Q: The target is a carrier domain-containing protein from Streptomyces sp. YIM 121038: MQGSATNEKEASTVSAADVEQSALKWLRAELDDQEISGSDNFLDIGGHSLTFSKLNVFLGDSFGISLDMKTTYDGTLAAALLAAQPITTEPTSK

The starting minibinder is: SNLKEKEEKEKLIKEIERLIKKLEKLAIIKPEKITKNVIRDGKLYLERAPNKTVKQLKKMIKGLKRFIKEVEKR

Co-folded model of the target and the binder:
Amino acid sequence: MQGSATNEKEASTVSAADVEQSALKWLRAELDDQEISGSDNFLDIGGHSLTFSKLNVFLGDSFGISLDMKTTYDGTLAAALLAAQPITTEPTSK
Amino acid sequence: SNLKEKEEKEKLIKEIERLIKKLEKLAIIKPEKITKNVIRDGKLYLERAPNKTVKQLKKMIKGLKRFIKEVEKR
């Protein structure tokens, strides 16, 4: 029986695929649209600024990441999720 | 057939415009509940709308109506 707590593991064990599937599941429920896929564009599925804010809260809480609005509005959901950055209170502009 | 599809798209685009104007009015009434990006979102929707399919336009309208409902509810 091992009772020691050695939870200094910091590396993300969550894959990009897990992030995408979680985000898609969230969006499908939020927008009531089971057809949403990673190839869709956020605006084309009916996303808007409130949806974007709520999605980022979910991603921040679940994965510690944040979507970039321009990337999300301009490309596919899959591409936007791959480009997501670790969450900060003040984003690091490029 | 082409004429009917063009007319359907025009009706859907006008509906999107109407819903965006409604959101802009709600943003004035409830500024603490709607982000300042509402005007930007509306411009993007209207700019993109001519290049979308009827199916995509209907999804955009559904999303705008849900957004309005959320704003009015809270």
């Amino acid at each position: 029986m091992q009772g020691s707590a050695t939870n200094e593991k910091e590396a993300s064990t969550v894959s990009a695929a897990d992030v995408e599937q979680s985000a898609l599941k969230w969006l499908r429920a939020e927008l009531d649209d089971q057809e949403i896929s990673g190839s869709d564009n956020f605006l084309d599925i009916g996303g808007h600024s409130l949806t974007f804010s709520k999605l980022n809260v979910f991603l921040g809480d679940s994965f510690g990441i944040s979507l970039d609005m321009k990337t999300t509005y301009d490309g596919t959901l899959a591409a936007a999720l791959l480009a997501a950055q670790p969450i900060t209170t003040e984003p690091t502009s490029k | 057939s082409n004429l009917k599809e063009k007319e359907e798209k025009e009706k859907l685009i006008k509906e999107i415009e109407r819903l965006i104007k409604k959101l802009e009015k709600l943003a004035i009434i409830k500024p603490e509940k709607i982000t300042k990006n509402v005007i930007r979102d509306g411009k993007l929707y209207l700019e993109r709308a001519p290049n979308k399919t009827v199916k995509q336009l209907k999804k955009m309208i559904k999303g705008l109506k849900r957004f309005i409902k959320e704003v009015e509810k809270r």

A: All structures and outcomes here are computational predictions, not experimental measurements.

Q: The first round mutates the binder's second helix: D41→I + Y45→V + R48→I. What happens?

A: It ranks lower than the start, which remains the template, the design each round builds on. Binder D41 loses its hydrogen bonds to target S49 and Y73, position 45 those to the target's G46 and G47 backbone, and position 48 its salt bridge to target D74. Aliphatic side chains cannot make these bonds, though the mutations' separate costs are unknown.

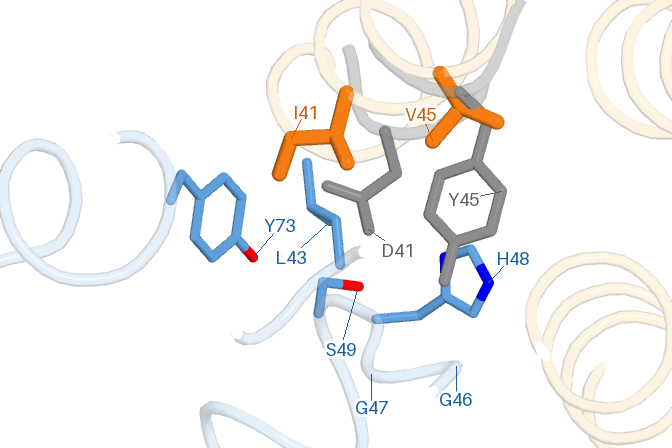
D41→I + Y45→V near target G46, G47, S49 and Y73, with old side chains gray, new ones orange and target residues blue. Here and below, any dashes link polar atoms that lie close in one sampled model; the discussion ignores those that don't recur across predictions.

Q: What about E70→K, in the third helix?

A: The modelled interaction gets weaker. Binder E70 sits near the like-charged target E30, but lysine finds no lasting partner. Removing an apparent repulsion does not help, and the contacts leave the decline unexplained.

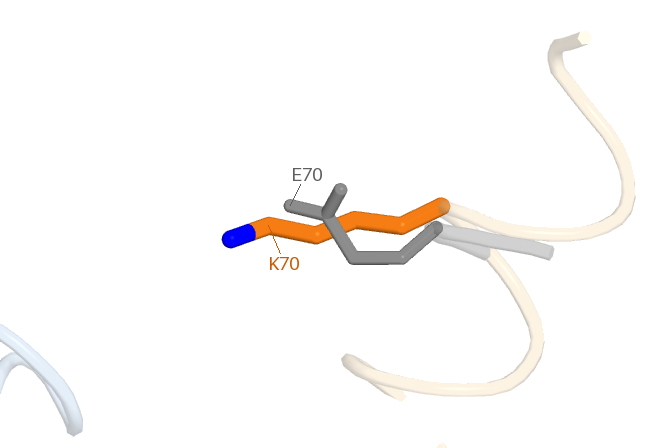
E70→K, with the old binder laid onto the new pose and no target residue close enough to draw.

Q: And V38→Y + Y45→D + R48→L?

A: The calculation strongly disfavors it and cannot place the binder reliably. In the template, V38 grazes target S49, while Y45 and R48 both lie against target L43 and hydrogen-bond to the target backbone. Losing those two anchors may contribute.

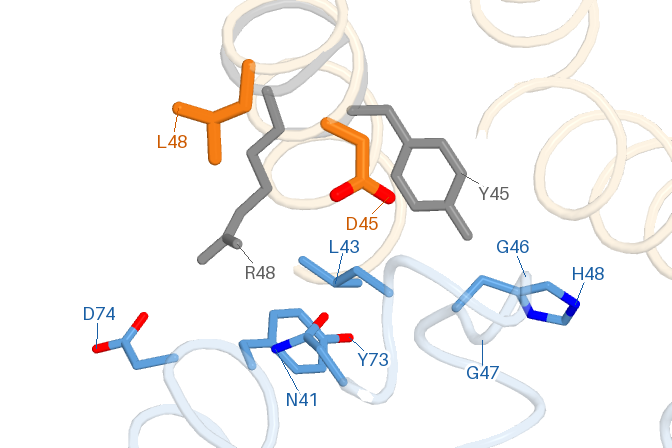
Y45→D + R48→L laid onto the template's pose, near target L43, G46, G47, Y73 and D74.

Q: How does R48→Q fare alone?

A: It comes out behind in the prediction. Shorter and uncharged, glutamine only brushes target L43, giving up the salt bridge to target D74 and the bond to the Y73 backbone. Binder K52 and M60 also stop packing against target D44.

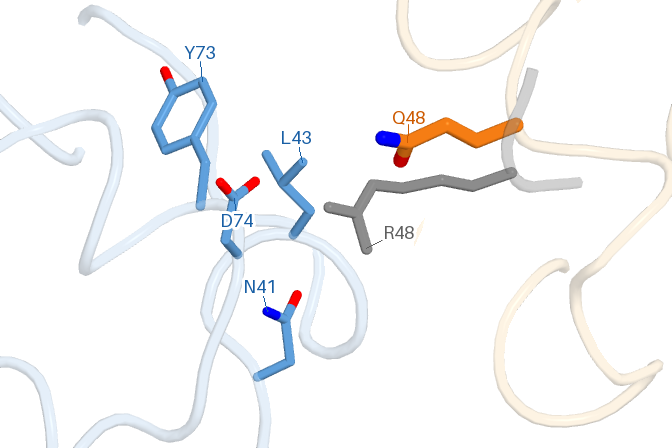
R48→Q beside target L43, Y73 and D74.

Q: And R48→V?

A: This is predicted to weaken binding. Valine keeps no stable contact with the target. Together with glutamine, it suggests that the position needs arginine's reach and positive charge.

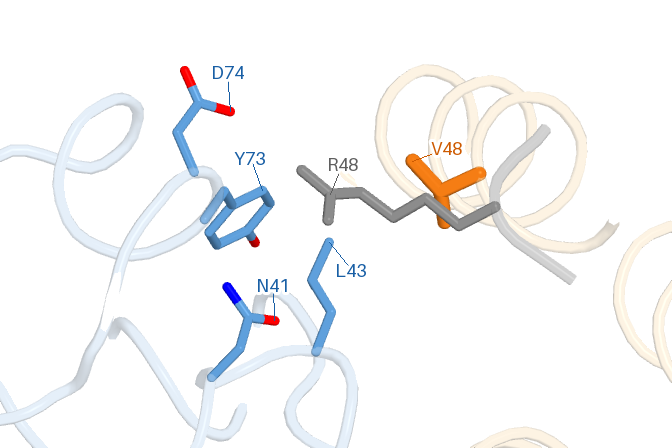
R48→V beside target L43, Y73 and D74.

Q: What comes of D41→F + K59→R + G63→S?

A: It ranks far lower, with no trustworthy bound arrangement. Phenylalanine cannot reproduce D41's hydrogen bonds, and serine adds bulk where glycine skims target G46 and H48. Arginine keeps the charge with which K59 pairs with target D33 and E35. No single mutation can be blamed.

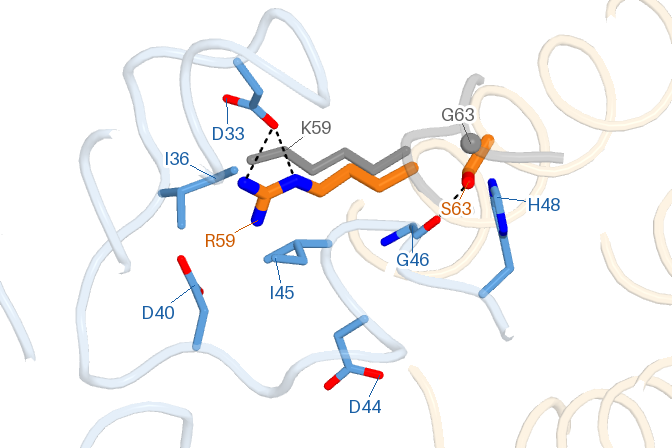
K59→R + G63→S near target D33, I45, G46 and H48.

Q: Next is D41→F + R66→K + F67→L.

A: The modelled interaction gets much weaker. F41 spreads over target L43, G47, H48, S49 and Y73, but without aspartate's hydrogen bonds. K66 loses arginine's hold on target L31 and the E30 backbone, while L67 still meets target H48 and L50. Broader packing apparently cannot offset the combined losses.

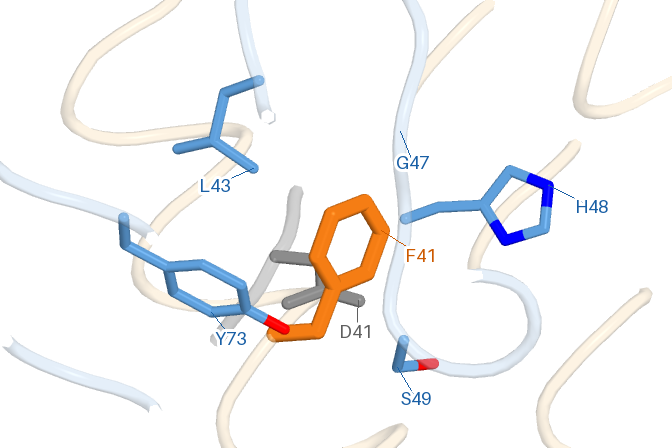
D41→F among target L43, G47, H48, S49 and Y73.

Q: What about K6→E + I28→E + K59→R?

A: The calculation strongly favors it, and it becomes the template. R59 keeps the contacts with target D33 and I45 but exchanges target E35 for D40 as a salt-bridge partner. Binder N37, D41 and R74 gain packing on target S49, H48 and L50, respectively.

Positions 6 and 28, in the first helix, have no lasting target contact before or after. Arginine's broad charged group plausibly suits this acidic patch, but its share of the gain is not isolated.

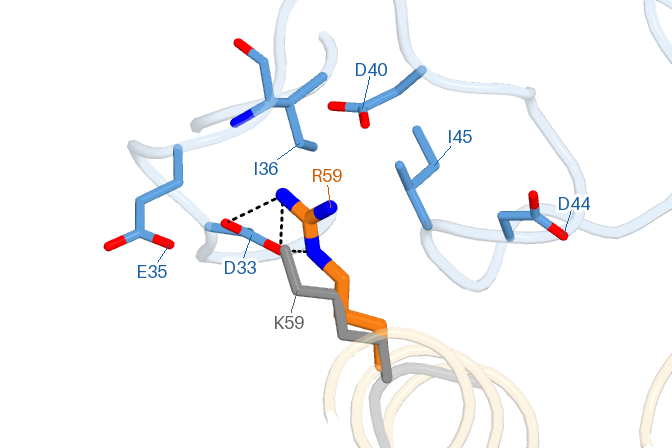
K59→R near target D33, E35, D40 and I45.

Q: How does F67→L do on this template?

A: It ranks lower. Leucine still rests against target H48 and L50, but binder R74 loses its contact with L50. A flat aromatic ring probably covers this surface better.

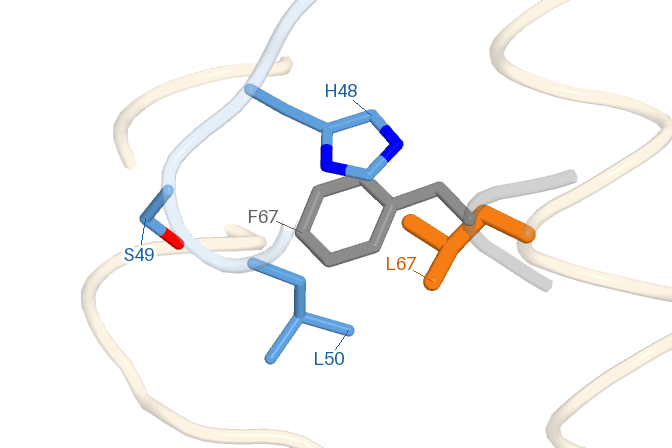
F67→L beside target H48 and L50.

Q: And L44→F + K52→N + R59→W?

A: It falls far behind in the prediction, and its placement is uncertain. The mutations remove the charges that pair loop residue K52 with target D44, and R59 with target D33 and D40. They also enlarge the side chain lying against target L43 and Y73. Any of these could matter.

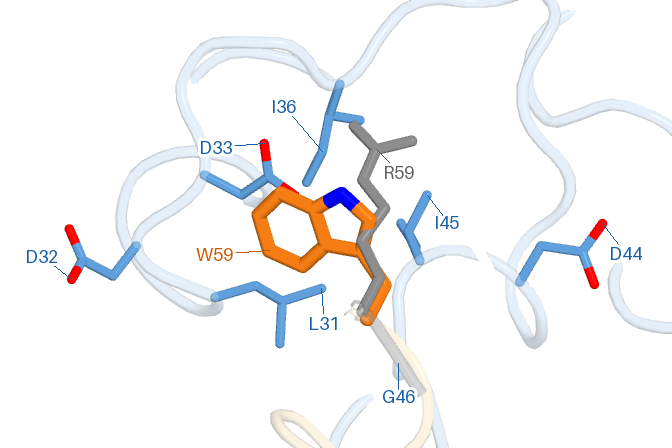
R59→W laid onto the template's pose, near target D33, D44 and I45.

Q: What does Q56→Y do?

A: The ranking is essentially unchanged, so the template keeps glutamine. Tyrosine preserves the packing on target D44 and adds a hydrogen bond to target D40. An extra bond need not bring a net gain.

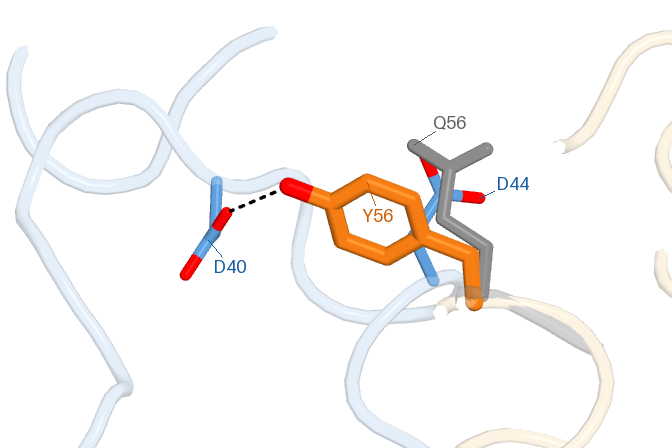
Q56→Y beside target D40 and D44.

Q: And D41→Y?

A: It is predicted to weaken binding considerably. Tyrosine packs against target L43, G47 and H48 and bonds to the G47 backbone, but the hydrogen bonds to target S49 and Y73 vanish. Binder Y45 also shifts its backbone bond from target G46 to L43. The site seems to need a compact hydrogen-bond acceptor.

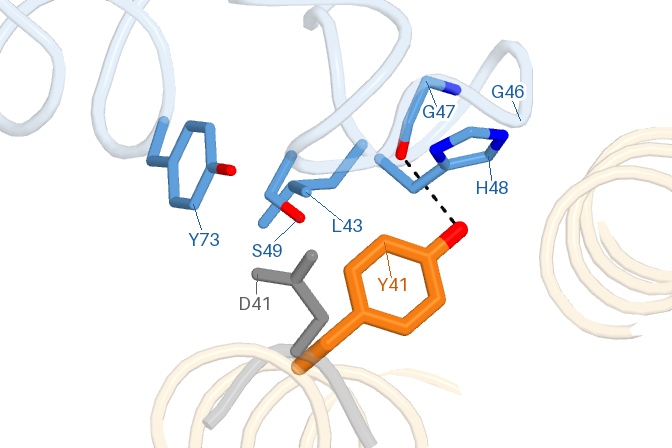
D41→Y among target L43, G47, H48, S49 and Y73.

Q: What happens with Q56→K + K62→R + R66→K?

A: It ranks much lower. K56 gains a salt bridge to target D44, and binder R48 regains target Y73 and D74. However, positions 62 and 66 both lose their salt bridges to target D32, and R62 lacks lysine's bonds to the target's L31 and D32 backbone. Lysine and arginine may not be interchangeable here.

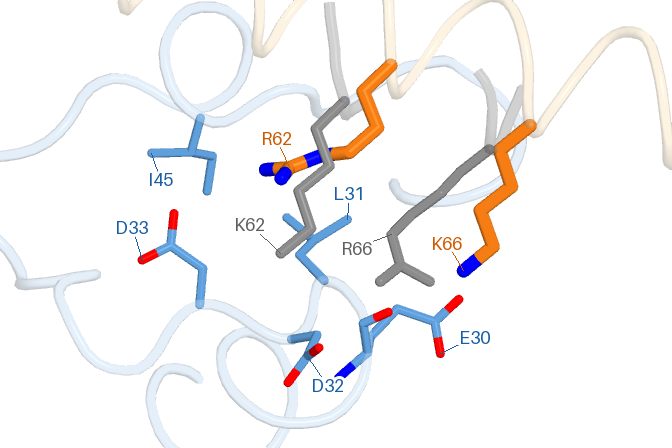
K62→R + R66→K near target E30, L31 and D32.

Q: And R66→V alone?

A: The calculation heavily disfavors it. Valine still touches target L31 but cannot pair with D32, and binder Q56 loses its packing on target D44. Arginine's long reach into this acidic region appears important.

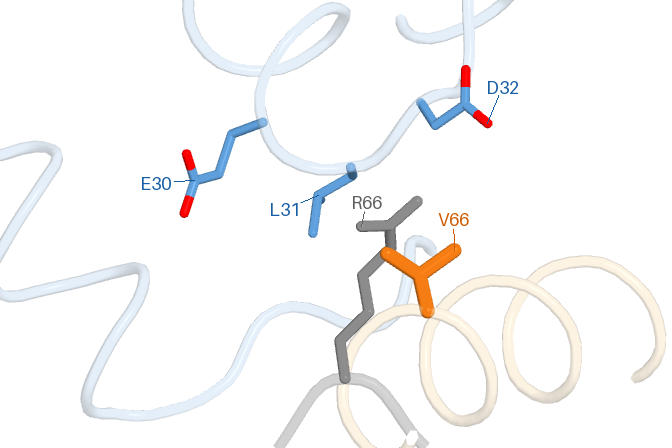
R66→V beside target E30, L31 and D32.

Q: What about R48→L + K55→R + M60→V?

A: The modelled interaction is far weaker. R55 keeps the salt bridge to target E35, and V60 still touches target D44. L48 loses what arginine contacts in this template, target N41, L43 and D44, and binder L44 leaves target L43 and Y73. Position 48 is the likeliest cause, given its single mutations, though the others may contribute.

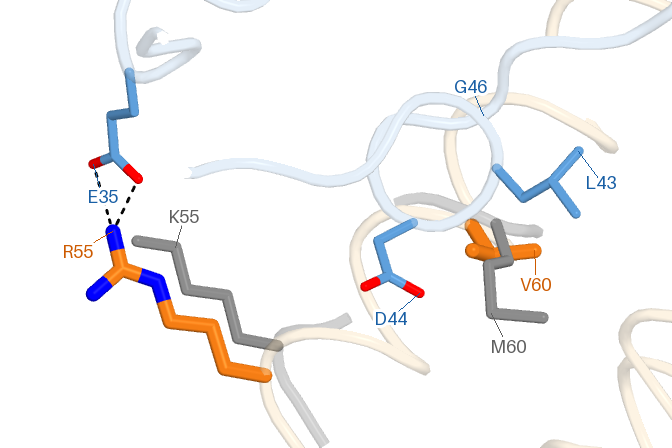
K55→R + M60→V near target E35 and D44.

Q: Next comes Q56→K + R59→F + F67→H.

A: It comes out well behind, with no dependable binding geometry. Phenylalanine cannot form R59's salt bridges, histidine puts a more polar ring where F67 meets target L50, and lysine adds charge near target D44. Their effects cannot be separated.

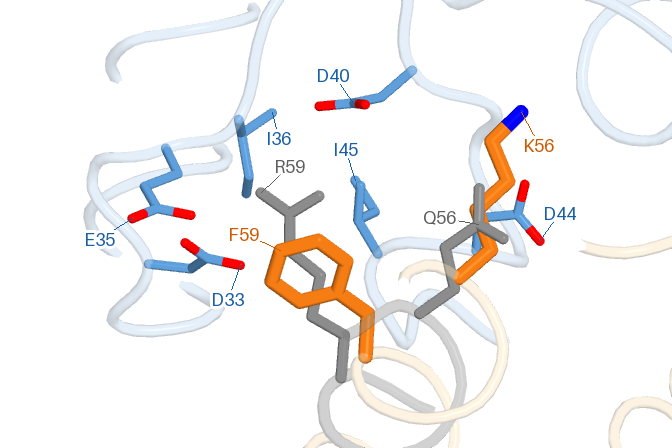
Q56→K + R59→F near target D33, D40, D44 and I45.

Q: And F67→Y?

A: It ranks higher and becomes the template. Tyrosine keeps the aromatic packing on target H48 and L50. Binder I34 now meets target S49 and L50, and V38 meets H48, while N37 leaves target S49 and R48 leaves target N41 and L43. The hydroxyl shows no hydrogen bond to the target, so the gain may reflect a small repositioning of the helices.

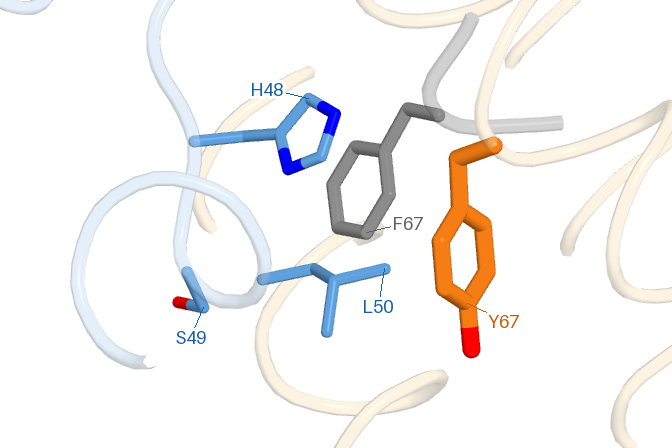
F67→Y beside target H48 and L50.

Q: Which design is best overall?

A: The one carrying K6→E + I28→E + K59→R + F67→Y. It ranks far above the start, and its interface is predicted with confidence.

Its sequence is: SNLKEEEEKEKLIKEIERLIKKLEKLAEIKPEKITKNVIRDGKLYLERAPNKTVKQLKRMIKGLKRYIKEVEKR

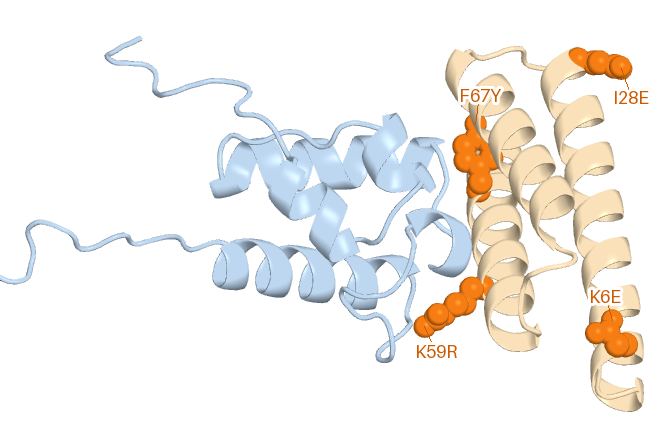
The whole final complex, with the target pale blue, the binder pale orange and side chains that differ from the start as orange spheres.

Q: What does this target want from a binder?

A: The predictions favor precise polar contacts alongside hydrophobic packing. On the binder's second helix, that means aspartate at 41 for target S49 and Y73, and arginine at 48 within reach of the target's acidic residues. L44 and Y45 cover target L43, with Y45 also bonding to the target backbone, though neither is tested alone.

Basic binder residues line the target's acidic surface: K52 meets target D44, K55 meets E35, R59 meets D33, K62 meets D32, and R66 reaches the E30 backbone. Of these, R66 has the most direct support. Position 67 favors an aromatic ring, best of all tyrosine, against target H48 and L50, while 56 tolerates glutamine or tyrosine.

The calculations argue against bulky rings at 41, short or uncharged side chains at 48 and 66, and leucine at 67. They also disfavor lysine at 70, whose glutamate pairs with target K54 in the final model.